A binder for this site has to solve two chemical problems at once. The target, an ABC transporter ATP-binding protein from Candidatus Portiera aleyrodidarum, offers strands whose backbone needs hydrogen-bond partners, along with oily side chains that need cover. Charged and polar groups sit around the rim.

The target sequence is: MPTSTLFLIEKPYLAIDSLRQVIAYPNKVKYSSQKNMELIFKLCKMDTLINELDCVCNWAQIFSGREQQIIYFARALISKPKLNFFDRASSFLDIEIEQYLYDVLIYYLPTTTLVIFSHKRSDYKFHVRIVDLRTLNQYAR

The starting design, a 65-residue minibinder, is: MPRSRRRRLVSFKAGPDANVIILGPAELSEEELEEAARVIERMAERYGIPPEDAEEIKREVARAQ

This is the structural model for those sequences.
Amino acid sequence: MPTSTLFLIEKPYLAIDSLRQVIAYPNKVKYSSQKNMELIFKLCKMDTLINELDCVCNWAQIFSGREQQIIYFARALISKPKLNFFDRASSFLDIEIEQYLYDVLIYYLPTTTLVIFSHKRSDYKFHVRIVDLRTLNQYAR
Amino acid sequence: MPRSRRRRLVSFKAGPDANVIILGPAELSEEELEEAARVIERMAERYGIPPEDAEEIKREVARAQ
Repeated sequence: MPTSTLFLIEKPYLAIDSLRQVIAYPNKVKYSSQKNMELIFKLCKMDTLINELDCVCNWAQIFSGREQQIIYFARALISKPKLNFFDRASSFLDIEIEQYLYDVLIYYLPTTTLVIFSHKRSDYKFHVRIVDLRTLNQYAR
Repeated sequence: MPRSRRRRLVSFKAGPDANVIILGPAELSEEELEEAARVIERMAERYGIPPEDAEEIKREVARAQ
């Protein structure tokens, strides 16, 4: 298992490639099942793009800065790094979406430490420990 | 089903224009901790974070496990 540290800057690198490849970067495509990709797209609120997975496009020109930063969260969910540094990597997200996406990472990546550097006013309202008992989800009816 | 629940939120006001937030535990090897320390030092210089705050950030990352 390779040690995995992601260092994310304000503007993501998006190759001209299939969206599947773009989301997997820097990992190899064979990292994730179709079902897992669908879950990740739903979690990142990208489920309308699931049918575009194999479309080769200049995604950097198609996606807004906000949408490009959301890609980072999908990449983190695939990569499952031990450390994930954010260097203004969520600066284009409004507070509600930013908080939601970091909460998704906290819930689904329980062994990942996030270190977030920003120029924003602080006081992020993370509910860090709210889902650390996520053991109860399987009781879903 | 992990029982760990060692989710931490540490928030630093680091200098006049920088904020640092550390979330969650990680199980880091010594090598990974040394790499993280180097990244934090670089970021501290970039963001103008005082050395004493940079040391605290490194300490909190080390405590995440």

Every structure and every effect on binding described here is computed, with nothing measured.

The binder's second strand pairs with the target's backbone at L114, I116 and S118, while its first helix lies across target F7, F85 and F117. Each variant is built on the reference, the best design so far, and compared with it. Swaps always name binder residues.

## I40N

I40, in the first helix, rests against target F85. When it comes to I40N, predicted binding stays about where it was. Asparagine only grazes target F85, V115 and F117, so the original contact seems to contribute little. The reference keeps isoleucine.

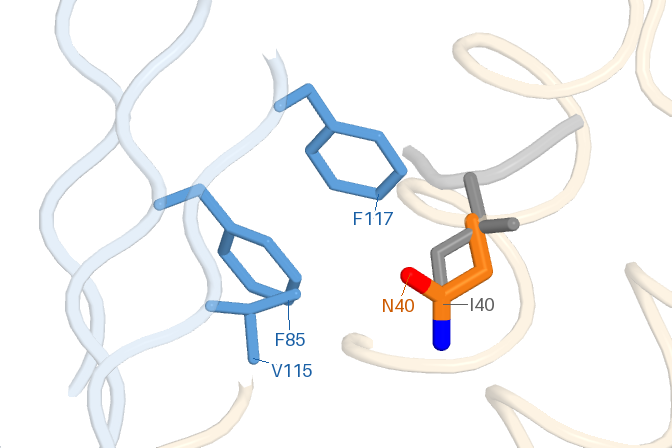
I40N near target F85, V115 and F117, with the old side chain gray, the new one orange and target residues blue. In every panel, a dashed line is a polar contact in that particular model; only those that persist from model to model count as bonds in the text.

## L28Q

L28, in the loop after the second strand, leans on target K82 and L83. Against the target, L28Q makes for a worse predicted binder. Glutamine hardly reaches target K82 and T113, and binder P25 and E27 lose backbone hydrogen bonds. A nonpolar side chain probably holds this loop in place, and leucine stays.

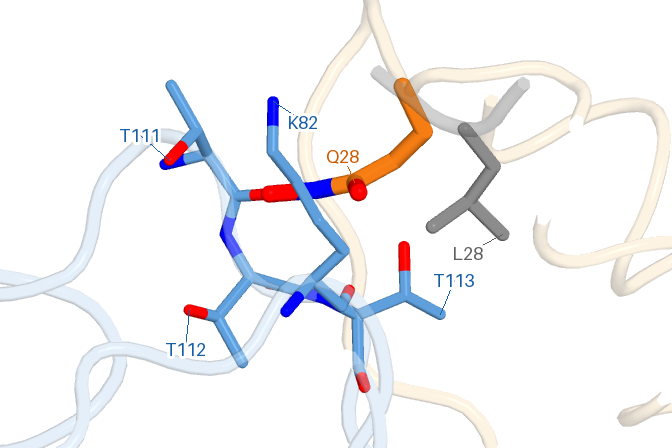
L28Q with target K82, T111, T112 and T113.

## I22E

I22, on the second strand, covers target V115. Model output for I22E shows impaired binding. The variant cannot be placed reliably, so its contacts are unknown, but burying a charge against valine is a likely cost. The swap is dropped.

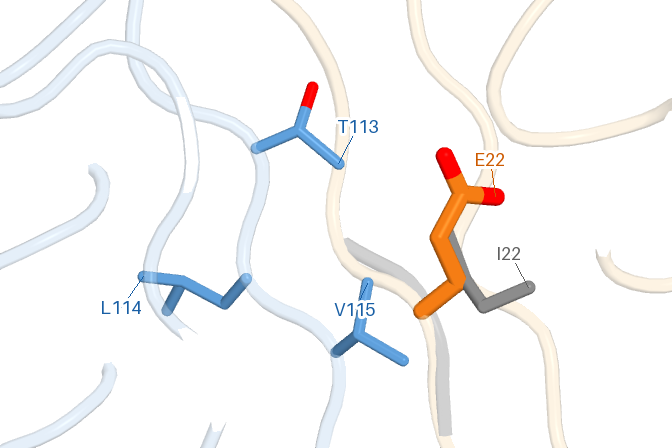
I22E laid onto the earlier pose, beside target T113, L114 and V115.

## A36M

A36, in the first helix, just brushes target L83 and F85. With A36M, predicted binding is essentially unchanged. Methionine reaches target F85, T113 and V115, but binder residues 25 to 27 lose backbone hydrogen bonds. Gain and loss may cancel, and the reference stands.

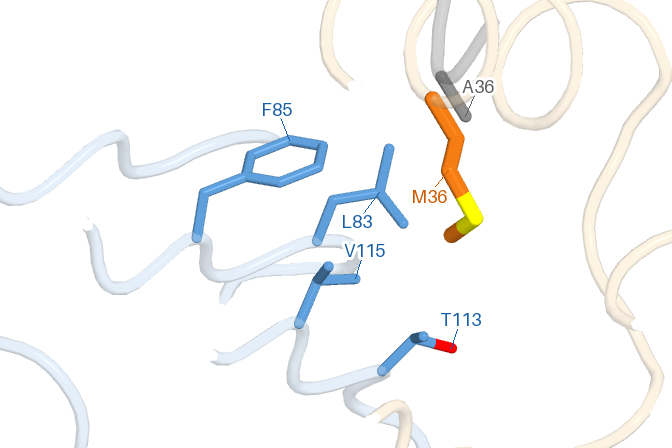
A36M among target L83, F85, T113 and V115.

## M1F+R5L+E32A

M1 and R5, in the N-terminal tail, have no lasting target contacts, while helical E32 forms a salt bridge with target K82. Together, these swaps make for a worse predicted binder and are discarded.

F1 and L5 find a patch around target Y107, but the binder moves. The salt bridge disappears, and binder R7 lets go of target I106, L109 and T112. The new contacts may not repay those losses, though no single swap can be blamed.

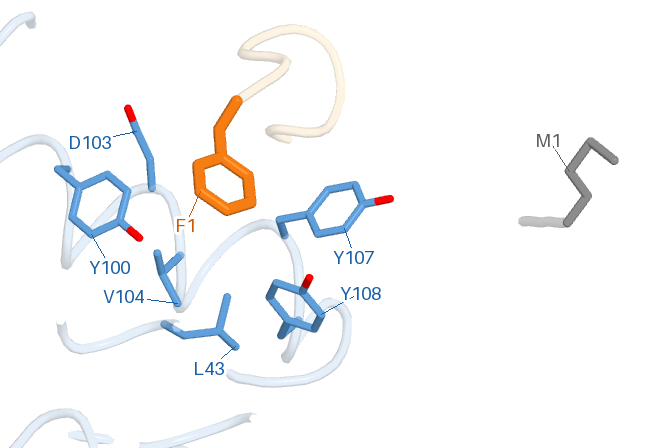
M1F near target Y100, D103, V104, Y107 and Y108.

## L9F

L9, on the first strand, touches target F126 and V128. The model reports improved binding for L9F, which becomes the reference. The binder settles differently, and F9 keeps only target F126 as a partner. Contact between aromatic rings might help, but the contacts alone don't explain the gain.

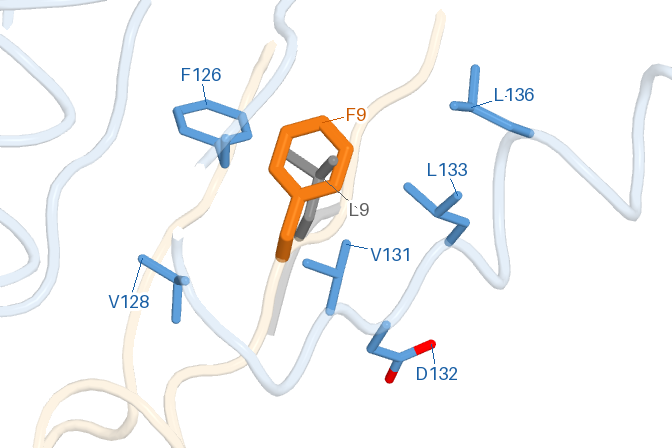
L9F with target F126, V128, V131 and L133.

## L23D+P25A+L28F

L23 pairs with the backbone of target L114 and touches both that side chain and target I106. In the following loop, P25 skims target P110, T111 and T113, and L28 meets target K82 and L83. With this trio, predicted binding gets better, and all three swaps carry forward.

In the adjusted pose, D23 keeps the backbone pairing but loses the L114 side chain. A25 touches target T111 and hydrogen-bonds to T113 through its backbone, while F28 extends its reach to T113. A better-seated loop is a plausible reason, though the credit belongs to the set.

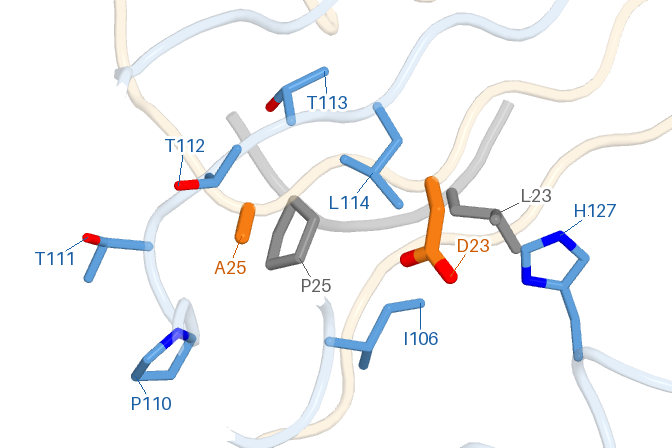
L23D and P25A near target I106, T111, T113 and L114.

## P2S

P2, in the tail, has no regular partner on the target. P2S makes for an unchanged binder in the prediction. Serine finds no partner either, which suggests this position lies outside the interface. Proline remains.

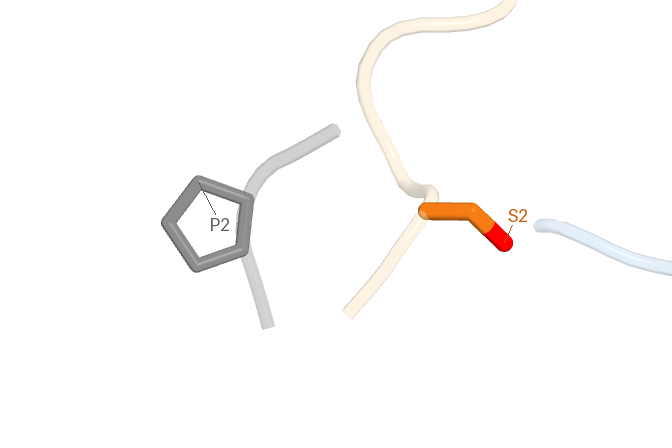
P2S, with no target residue close enough to draw.

## A26S

Loop residue A26 touches target K82 and hydrogen-bonds to target T113 through its backbone. Model output for A26S shows little change in binding. Serine adds hydrogen bonds to target K82, T111 and T113, but these may merely replace bonds to water. The reference keeps alanine.

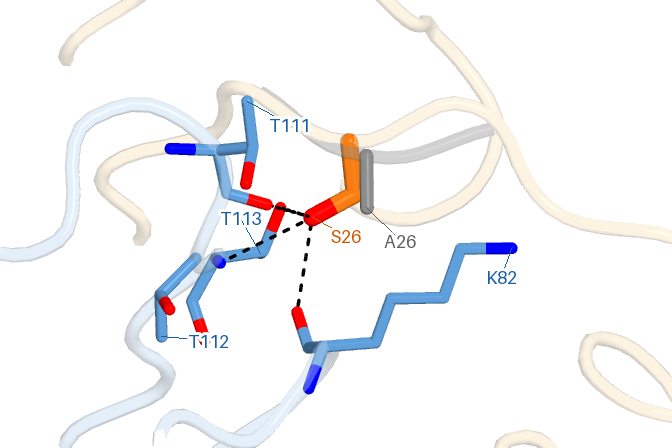
A26S with target K82, T111, T112 and T113.

## R5W+R7L+N19H

R5 glances off target T111. R7, on the first strand, touches target I106 and hydrogen-bonds to the backbone of L109, P110 and T112. N19, on the second strand, pairs with target S118 and touches R121. When these three change, predicted binding gets worse, and none is kept.

W5 meets target R134 and H19 preserves the pairing, but L7 loses its hold entirely. Leucine cannot donate arginine's side-chain hydrogen bonds, making R7L the leading suspect, although it is not tested alone.

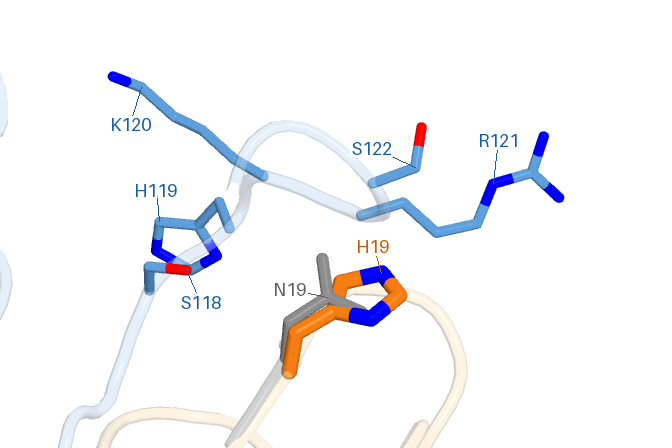
N19H beside target S118, K120 and R121.

## S11D+D23L+E35N

S11, on the first strand, grazes target Y124, D23 touches target I106 and pairs with L114, and helical E35 has no consistent contact. The combination makes for a binder predicted to be much the same, so the reference holds.

L23 regains the target's L114 side chain, D11 brushes target F126, and N35 stays free. Aspartate therefore looks dispensable at 23, though the swaps could mask one another.

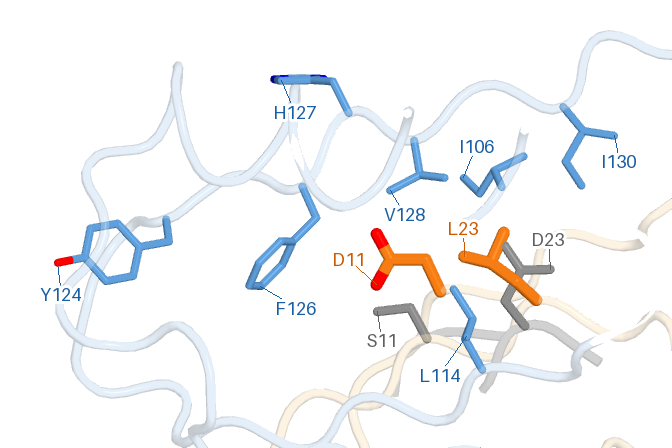
D23L and S11D with target I106, L114, Y124 and F126.

## N19D

N19 pairs with target S118 and lies against R121. The model gives N19D essentially unaltered binding. Aspartate keeps the pairing and adds hydrogen bonds to the backbone of target R121 and S122, perhaps too exposed to water to pay off. The swap is not adopted.

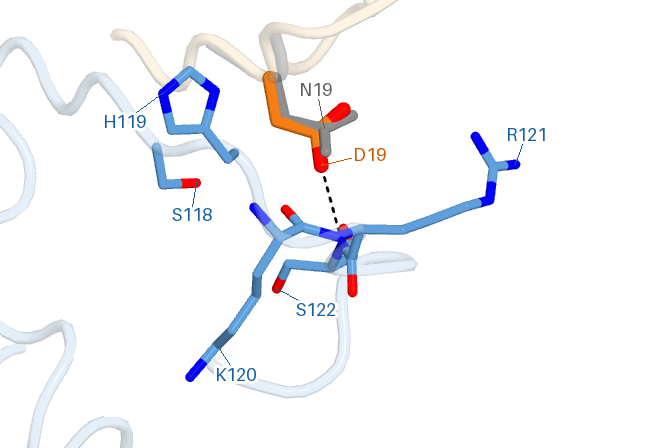
N19D with target S118, R121 and S122.

## N19L

The same asparagine, beside target S118 and R121, now becomes hydrophobic. With N19L, predicted binding stays about level. Leucine touches target K120 and again retains the pairing. Since amide, acid and hydrocarbon fare alike, the backbone probably does the work here. N19 stays.

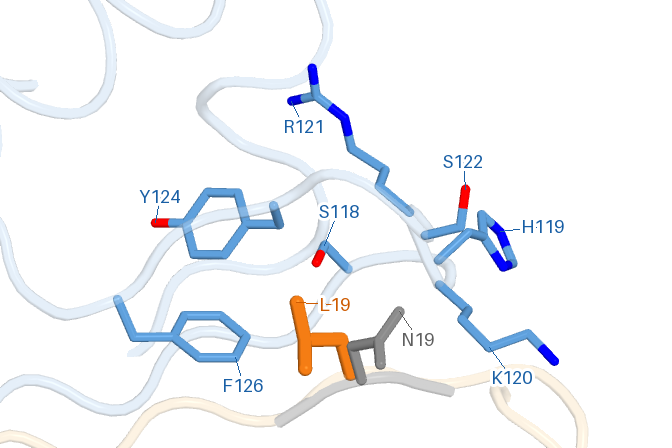
N19L with target S118, K120 and R121.

## I21V

I21, midway along the second strand, pairs with target I116 and touches its side chain and F126. I21V makes for a comparable predicted binder. Valine preserves these contacts, so isoleucine's extra carbon appears unnecessary. The reference is unchanged.

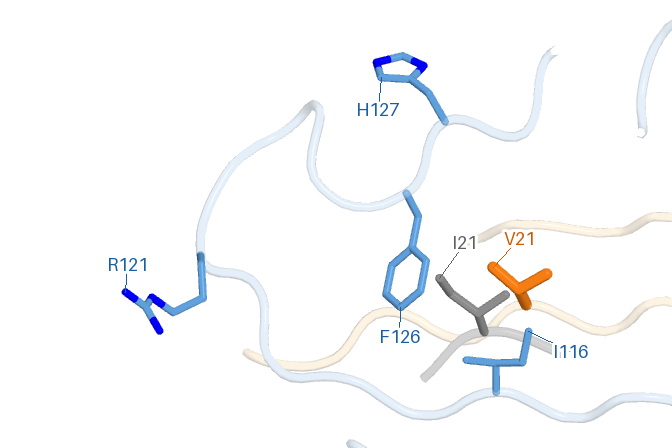
I21V beside target I116 and F126.

## D23E+F28W+E32M

D23 sits by target I106 and L114, F28 covers target K82, L83 and T113, and E32 forms the salt bridge with K82. Model output for the three swaps shows severely impaired binding, and no trustworthy placement emerges. Crowding by larger side chains and loss of the salt bridge are possible causes that cannot be separated. The variant is set aside.

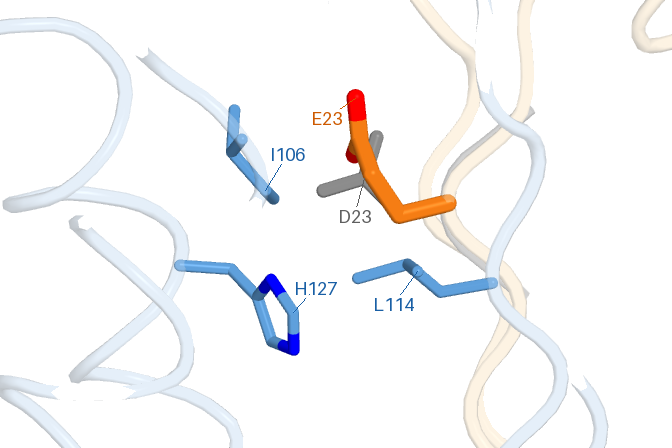
D23E laid onto the earlier pose, near target I106, L114 and H127.

## D23T

D23 ends the second strand, touching target I106 and pairing with L114. When it comes to D23T, predicted binding gets better, and this becomes the reference.

Threonine keeps the pairing and trades I106 for the L114 side chain. Farther away, binder R5 and R7 gain backbone pairing with target L133 and V131, and binder R6 meets target I130. Threonine branches close to the backbone and favors strands more than aspartate or leucine does, which may steady this strand and help the first one dock.

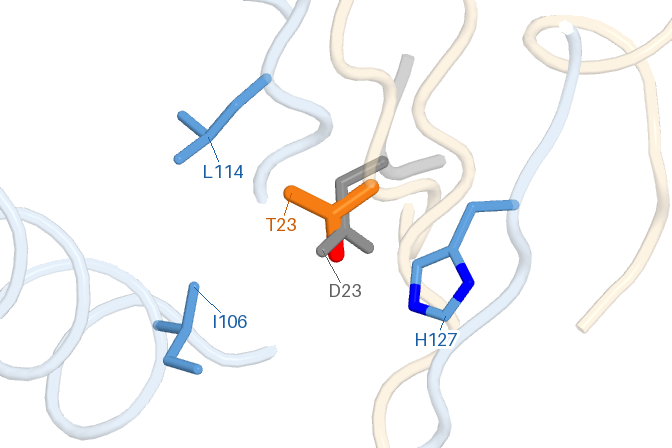
D23T with target I106, L114 and H127.

## V20A

V20, on the second strand, lies against target F117. V20A makes for a far worse predicted binder and is rejected. Alanine still touches F117, but the binder repositions and its first strand loses the pairing with target V131 and L133. Valine's bulk and strand preference probably support the whole arrangement.

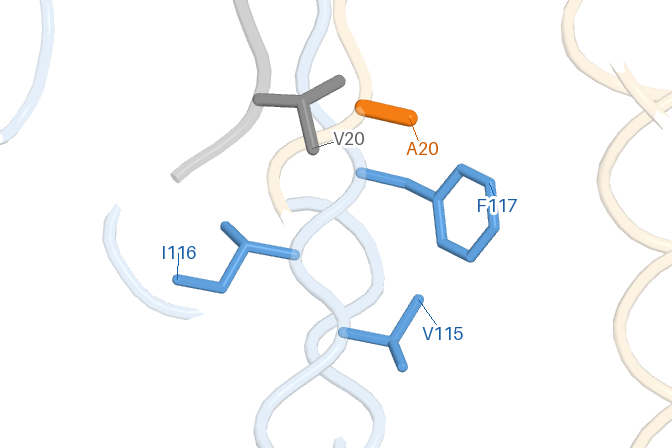
V20A with target V115, I116 and F117.

## D17E

D17, in the loop before the second strand, hydrogen-bonds to target H119 through its backbone. The model shows binding largely unaltered by D17E. The bond survives, as expected for one that doesn't use the side chain, and aspartate stays.

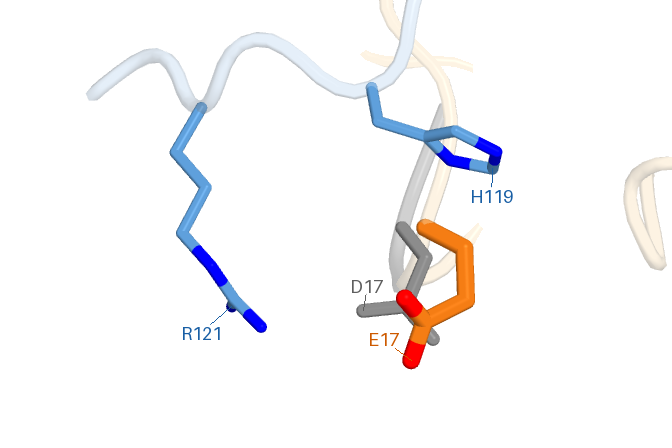
D17E near target H119 and R121.

## The resulting design

The best design is the D23T variant, which differs from the start by L9F+L23T+P25A+L28F. It is predicted to bind far better than the starting design, with a confidently modelled interface.

Its sequence is: MPRSRRRRFVSFKAGPDANVIITGAAEFSEEELEEAARVIERMAERYGIPPEDAEEIKREVARAQ

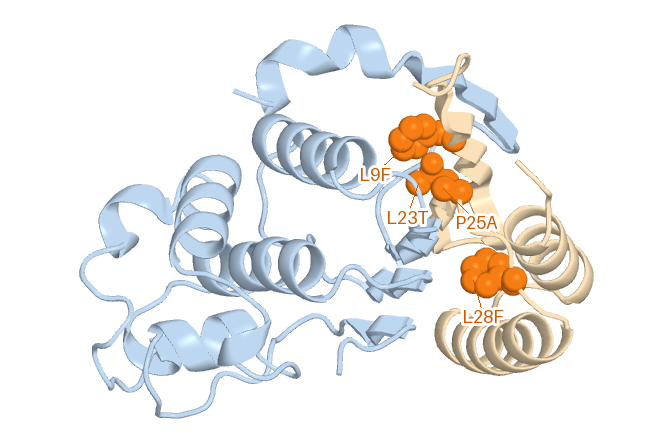
The final complex, with the target pale blue, the binder pale orange and side chains that differ from the start as orange spheres.

## What the target asks for

The predictions favor a binder that pairs with two target strands. Binder positions 19, 21 and 23 match target S118, I116 and L114, while the first strand runs along target K125 to L133. Branched, strand-friendly side chains suit the center: valine at 20 against target F117, isoleucine or valine at 21, isoleucine at 22 against target V115, and threonine at 23.

On the first strand, the models prefer phenylalanine at 9, which ends up against target I106, R129 and V131. Binder position 28 wants a nonpolar side chain over target K82 and L83, with phenylalanine there and alanine at 25 supported only as part of a set. Binder R7 and the salt bridge from binder E32 to target K82 look worth keeping, though that evidence also comes from combined swaps. Binder V39, M43, R46 and Y47 cover the area around target F7, F85, D87 and F117 but are never varied.

Binder positions 2, 17, 19, 26, 36 and 40 tolerate the swaps tried, and extra contacts there bring no clear predicted gain. The changes to avoid, by these predictions, are shrinking 20 to alanine, putting an acid at 22, making 28 polar, and combining larger side chains at 23 and 28 with loss of the salt bridge.